Engineer: A phenylalanine ends the target chain, at the tip of a strand in the binding site. The protein is a Nitrospira sp. multidrug transporter, possibly just one domain of it.

The target sequence is MPKNIVVLIREDPQKSHRASEAIRIALGLSTGPNPLKIILIGHAKYLVTEEAYDLPDGEMLEKYLPVIQNLNIPVLLDREFQEKMSYDSEFSLQKLSNVEMAGIVADADRVLVF

The starting design, a 94-residue minibinder, is GRYLLVMSIIDKETGAIVYVTKRQKVIELAPDENRVRVELDFIDLATGEVVTVSAEVEVDADDNSADVLELRFEDGDADGYTADGVVFPLPPAN

In silico complex, binder last:
Amino acid sequence: MPKNIVVLIREDPQKSHRASEAIRIALGLSTGPNPLKIILIGHAKYLVTEEAYDLPDGEMLEKYLPVIQNLNIPVLLDREFQEKMSYDSEFSLQKLSNVEMAGIVADADRVLVF
Amino acid sequence: GRYLLVMSIIDKETGAIVYVTKRQKVIELAPDENRVRVELDFIDLATGEVVTVSAEVEVDADDNSADVLELRFEDGDADGYTADGVVFPLPPAN
């Protein structure tokens, strides 16, 4: 039976390569039989902004982010973070409260935390 | 308050996630309490086998974080591993 997988990214891509590595891992998982959602918390949301390619790992992200967009992989953003951001509308974005995110995480069969 | 806890265990040498929570855990903390010891089942991603781990976590609900202060595997210490934890607030049970 397919497993519901969540890749949850909270690392700041301005300060850590783990956020960009999470994108690579998510893309690899998306080629398999398992449904996938990506959750971005806090500064991880920089990954889906118009300025994402200016991040330290921008060259890698230019390779992978368009694929995330083209596959319409759901990207779920926490609504509680207050910083203004210019999101790239090519992503399939949904803003959720912490309570709504908890429901998705609770129902997931596998959650990878970055 | 009530929180949903999810964790991944990371090999320090490689940076790879090696264990993930099998079933996300509901924890409850008193209003002035921010530390809890929990026992969780993890899935070994390489083998699919279940591993029981005891963890002491320090919760920062404003930051959605569960800082892992200590890990203990069923059969010993957790040298060579670190963990990342996240919490989400939950509505009251009833």

Analyst: That residue is Phe114. The site includes its strand, from Arg110 onward, and a helix bearing Met101, Ala102 and Val105. All structures and effects here are computed predictions, not measurements.

Engineer: In the binder's first strand, Leu4 touches target Ala102, Val105 and Ala106, while Ser8 hydrogen-bonds to the backbone of target Val113. Is L4F/S8V predicted to bind better, worse or the same?

Analyst: Far worse, with no reliable placement on the target. Phenylalanine may crowd the helix, and valine lacks serine's hydroxyl, but either mutation could be responsible.

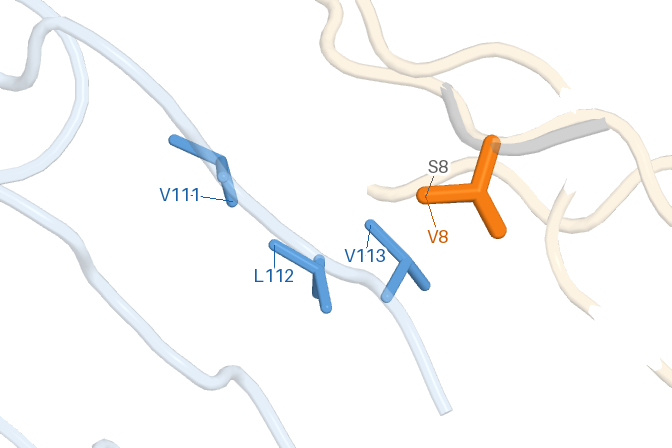
S8V, overlaid on the earlier design's pose near target Val111, Leu112 and Val113, with the old side chain gray, the new one orange and target residues blue. In every panel, a dashed line is a polar contact in that particular model; only those that persist from model to model count as bonds in the text.

Engineer: In the binder's seventh strand, Phe88 nestles among target Leu8, Ile41, Met101, Ala102 and Val105, and Pro89 touches target Asn98. Does predicted binding go down after F88Y/P89F?

Analyst: No, it stays about level, so the start remains the running best. Tyr88 loses Leu8 and Ile41, while the backbone of Phe89 hydrogen-bonds to Asn98. A loss and a gain may be cancelling.

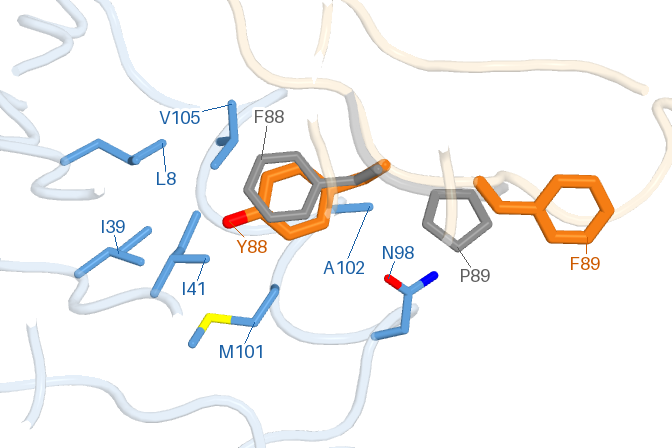
F88Y/P89F beside target Leu8, Ile41, Asn98, Met101, Ala102 and Val105.

Engineer: Binder Met7, in the first strand, only grazes target Val113. Would M7I be an upgrade?

Analyst: More of a wash in the prediction, and it is not kept. Ile7 has no consistent target contact, and binder Val6 loses target Val105. Position 7 seems to contribute little directly.

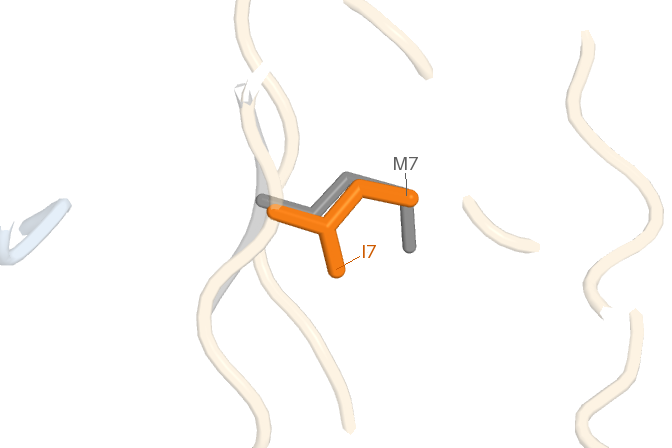
M7I, with no target residue near enough to draw.

Engineer: Gln24, in a binder loop, rests against target Val105 and hydrogen-bonds to the backbones of Val105 and Ala108. How does Q24L change predicted affinity?

Analyst: It lowers it sharply. Leu24 touches target Val105 and Ala106 but has no amide to bond with the end of the helix, and binder Leu4 loses those same two residues. The exposed backbone there probably needs a polar partner.

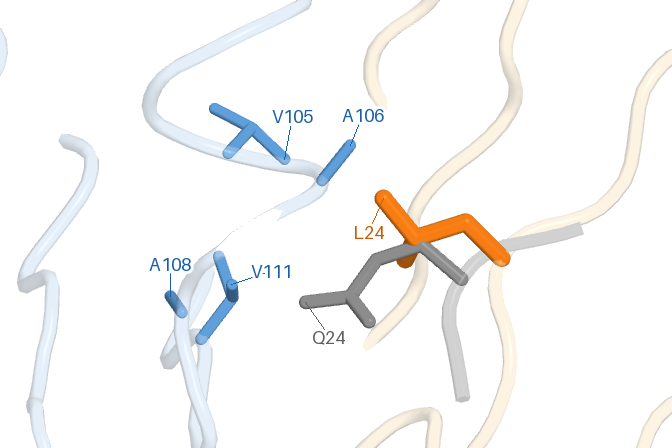
Q24L beside target Val105, Ala106, Ala108 and Val111.

Engineer: Binder Asp84, in the seventh strand, touches target Val113 and lies near target Glu11. What is the expected effect of D84A?

Analyst: It is expected to enhance binding, and becomes the running best. Ala84 keeps the Val113 contact, although binder Gln24 loses its bond to target Ala108. Removing a negative charge beside Glu11 probably relieves repulsion.

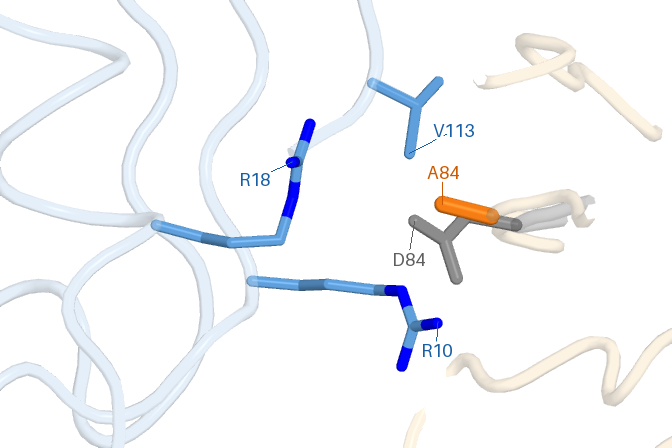
D84A near target Arg10, Arg18 and Val113.

Engineer: Gly15, in a binder loop, hydrogen-bonds through its backbone to target Arg18. Does G15Y cost us any binding?

Analyst: No, predicted binding holds, but without a gain it is not kept. The bond survives, presumably because it needs no particular side chain. A new contact between binder Pro91 and target Val99 brings no evident benefit.

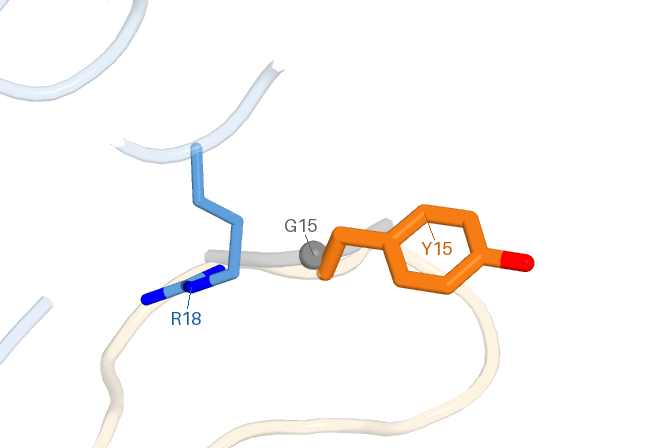
G15Y beside target Arg18.

Engineer: Binder loop residue Lys22 brushes target Asp109, and Gln24 still touches and bonds to target Val105. How does K22R/Q24R compare with the running best?

Analyst: It is predicted to bind worse. Arg22 finds no stable partner, and Arg24 trades Val105 for bonds to the backbones of target Ala106 and Ala108. Binder Asp67 also gains a salt bridge to target Arg10. Glutamine may fit the helix end better, though the mutations are not separated.

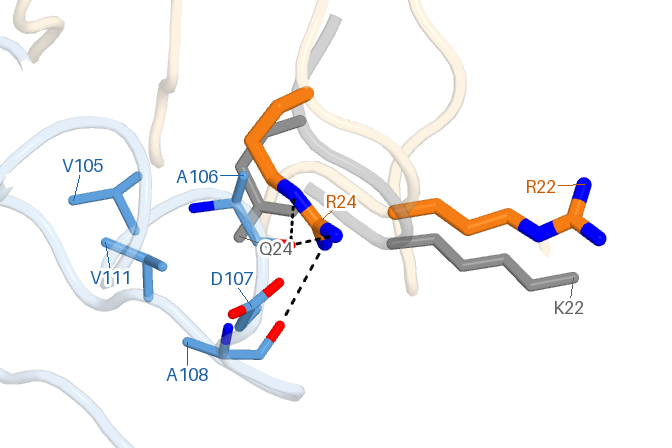
K22R/Q24R near target Val105, Ala106, Asp107, Ala108 and Val111.

Engineer: Binder Ile10, in the first strand, makes only marginal contact with target Arg18. Does binding drop after I10D?

Analyst: Yes, in the prediction it drops. Asp10 forms a salt bridge with Arg18, but binder Ala84 loses target Val113. The ion pair may not repay the cost of taking those charges out of water, and aspartate suits a strand less well than isoleucine.

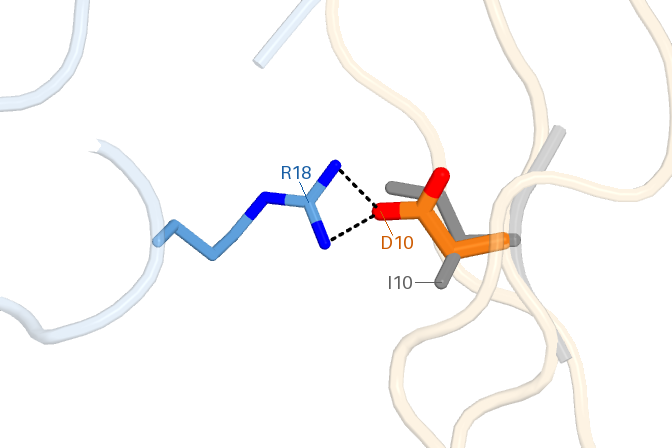
I10D beside target Arg18.

Engineer: Binder Ala84 sits against target Val113. Suppose we swap in A84V. Is that an upgrade?

Analyst: No, the computed result is about even, so alanine stays. Val84 touches the same residue and adds no partner. Being small and uncharged seems to be enough here.

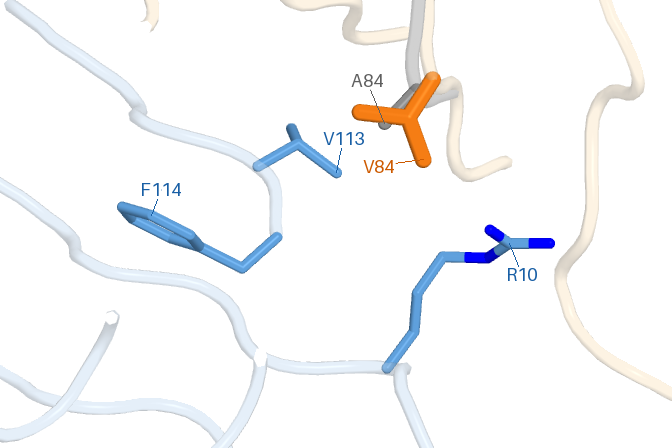
A84V near target Arg10, Val113 and Phe114.

Engineer: Binder Phe88 still fills the pocket of target Leu8, Ile41, Met101, Ala102 and Val105. How does F88Y alone change affinity?

Analyst: Predicted affinity falls steeply. Tyr88 exchanges Ile41 for target Asn98, while binder Gln24 regains its bond to target Ala108. The hydroxyl probably fits this nonpolar pocket poorly. The earlier, level result came with Phe89 and Asp84 in the binder, so Phe89 may have compensated, but that is unproven.

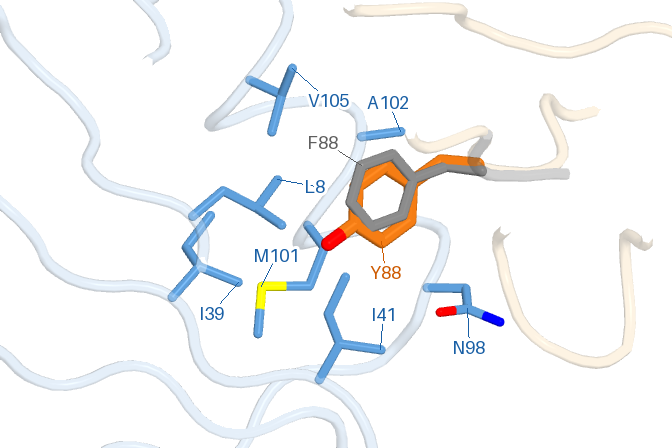
F88Y among target Leu8, Ile41, Asn98, Met101, Ala102 and Val105.

Engineer: Binder Val20, in the second strand, touches target Leu112, and Ala84 touches target Val113. What effect is expected from V20T/A84E?

Analyst: Diminished binding is expected. Thr20 keeps Leu112 and adds a bond to the backbone of target Val111. Glu84 keeps Val113 and forms a salt bridge with target Arg10, but puts negative charge back beside target Glu11. Renewed repulsion would agree with the aspartate result, though threonine may share the blame.

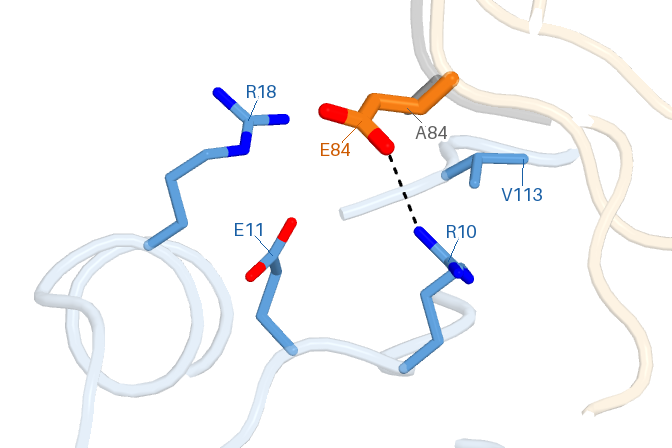
A84E near target Arg10, Glu11, Arg18 and Val113.

Engineer: Binder Val6, in the first strand, started out against target Val105, Val111 and Val113. Ile43, in the fourth, touches target Arg110. Does V6A/I43V cost us anything?

Analyst: No, it gains predicted binding and becomes the running best, retaining D84A. Ala6 touches only Val111, and Val43 keeps Arg110. Binder Ser8 gains a bond to the Val111 backbone, and Gln24 touches Val111 and bonds to target Ala108 again, though binder Val86 loses target Arg10. Smaller side chains may let the strands settle closer, but neither mutation can be credited alone.

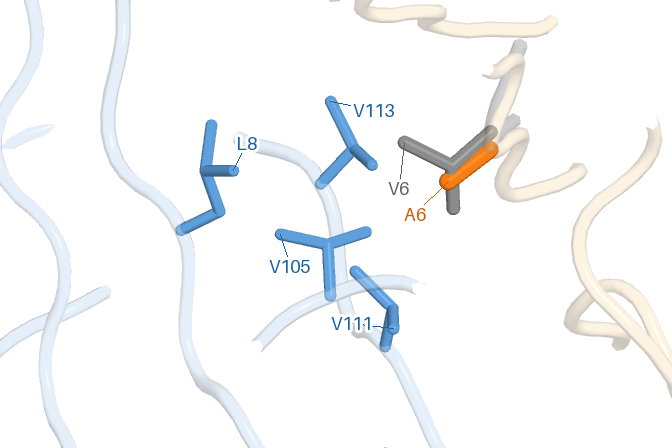
V6A near target Leu8, Val105, Val111 and Val113.

Engineer: Binder Ala6 now touches target Val111, and Phe88 occupies its pocket. Is A6I/F88Y better, worse or the same?

Analyst: Much worse, by prediction. Ile6 adds target Val105, while Tyr88 loses Ile41 and Val105 and picks up Asn98. Binder Ser8 loses its bond to Val111, and Gln24 its bond to Ala108. Isoleucine may wedge the surfaces apart, but F88Y was already damaging by itself.

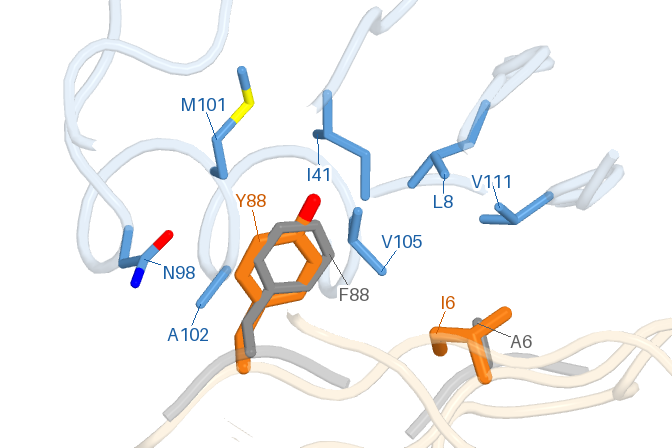
A6I/F88Y among target Leu8, Ile41, Asn98, Met101, Ala102, Val105 and Val111.

Engineer: With binder Ala6 still against target Val111, does binding go down after A6R alone?

Analyst: Yes, predicted binding falls a long way, and no dependable bound arrangement emerges. A long, charged side chain probably cannot fit this tight, nonpolar spot.

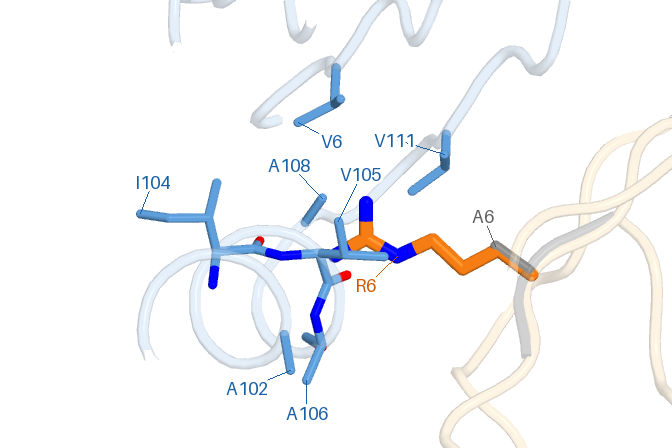
A6R, overlaid on the earlier design's pose near target Ala102, Ile104, Val105, Ala106 and Val111.

Engineer: Binder Val20 now lies against target Arg110, Val111 and Leu112. Would V20Y be an upgrade?

Analyst: No, a predicted downgrade. Tyr20 hydrogen-bonds to Arg110 and keeps Leu112, but loses Val111. Binder Ser8 also loses its Val111 bond, and Val43 loses Arg110. The large ring probably disturbs the close fit along the target strand.

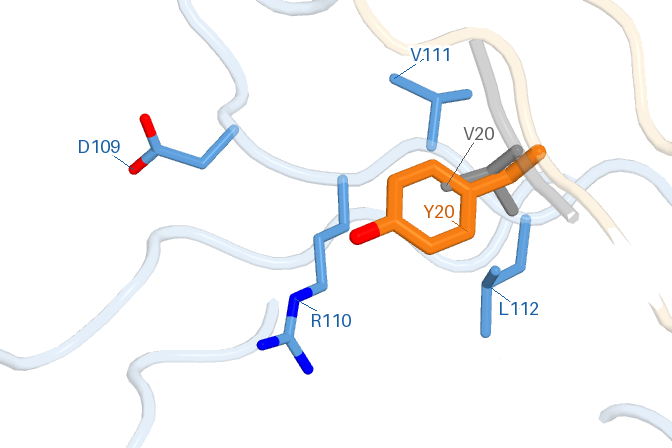
V20Y beside target Asp109, Arg110, Val111 and Leu112.

Engineer: Binder Val43 touches target Arg110, and Ala84 touches target Val113. How does V43W/A84L change affinity?

Analyst: It is predicted to lower it. Trp43 keeps Arg110, Leu84 spreads across target Arg10, Glu11, Val113 and Phe114, and binder Asp67 pairs with Arg10. These contacts do not explain the decline, though either larger residue might crowd the interface.

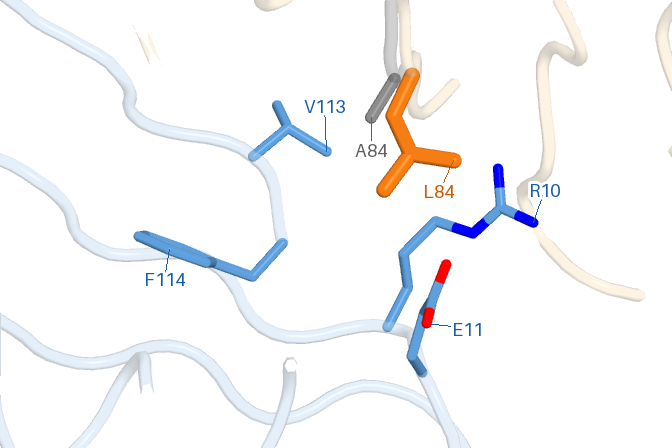
A84L near target Arg10, Glu11, Val113 and Phe114.

Engineer: Which design is best overall?

Analyst: The one carrying V6A/I43V/D84A. Its modelled interface is confident, and it is predicted to bind far better than the start.

Its sequence is GRYLLAMSIIDKETGAIVYVTKRQKVIELAPDENRVRVELDFVDLATGEVVTVSAEVEVDADDNSADVLELRFEDGDADGYTAAGVVFPLPPAN

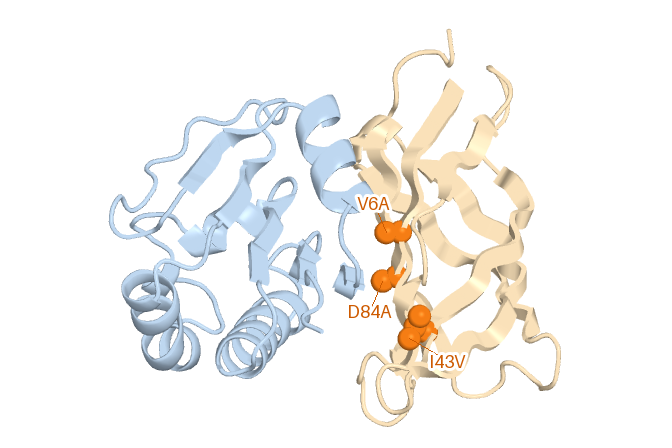
The final complex, with the target pale blue, the binder pale orange and side chains that differ from the start as orange spheres.

Engineer: What does this target want from a binder?

Analyst: The predictions favor a close, mostly nonpolar fit with polar groups aimed at the target's backbone. On the binder, that means Phe88 in the pocket around target Leu8, Ile41 and Met101, with Leu4 against the helix. Ser8 bonds to the backbones of target Val111 and Val113, and Gln24 to those of Val105 and Ala108. Binder Ile17 covers target Leu112 and Phe114, though it was never varied.

They also favor compact side chains on the binder: alanine at 6 together with valine at 43, valine at 20, and alanine or valine at 84. They disfavor negative charge near target Glu11, arginine at binder position 6, aspartate at 10, leucine at 24, and tyrosine at 20 or, by itself, at 88. Added salt bridges and bulk bring no predicted gain in these variants, so the modelled preference is for preserving the snug fit along the target's strand and helix.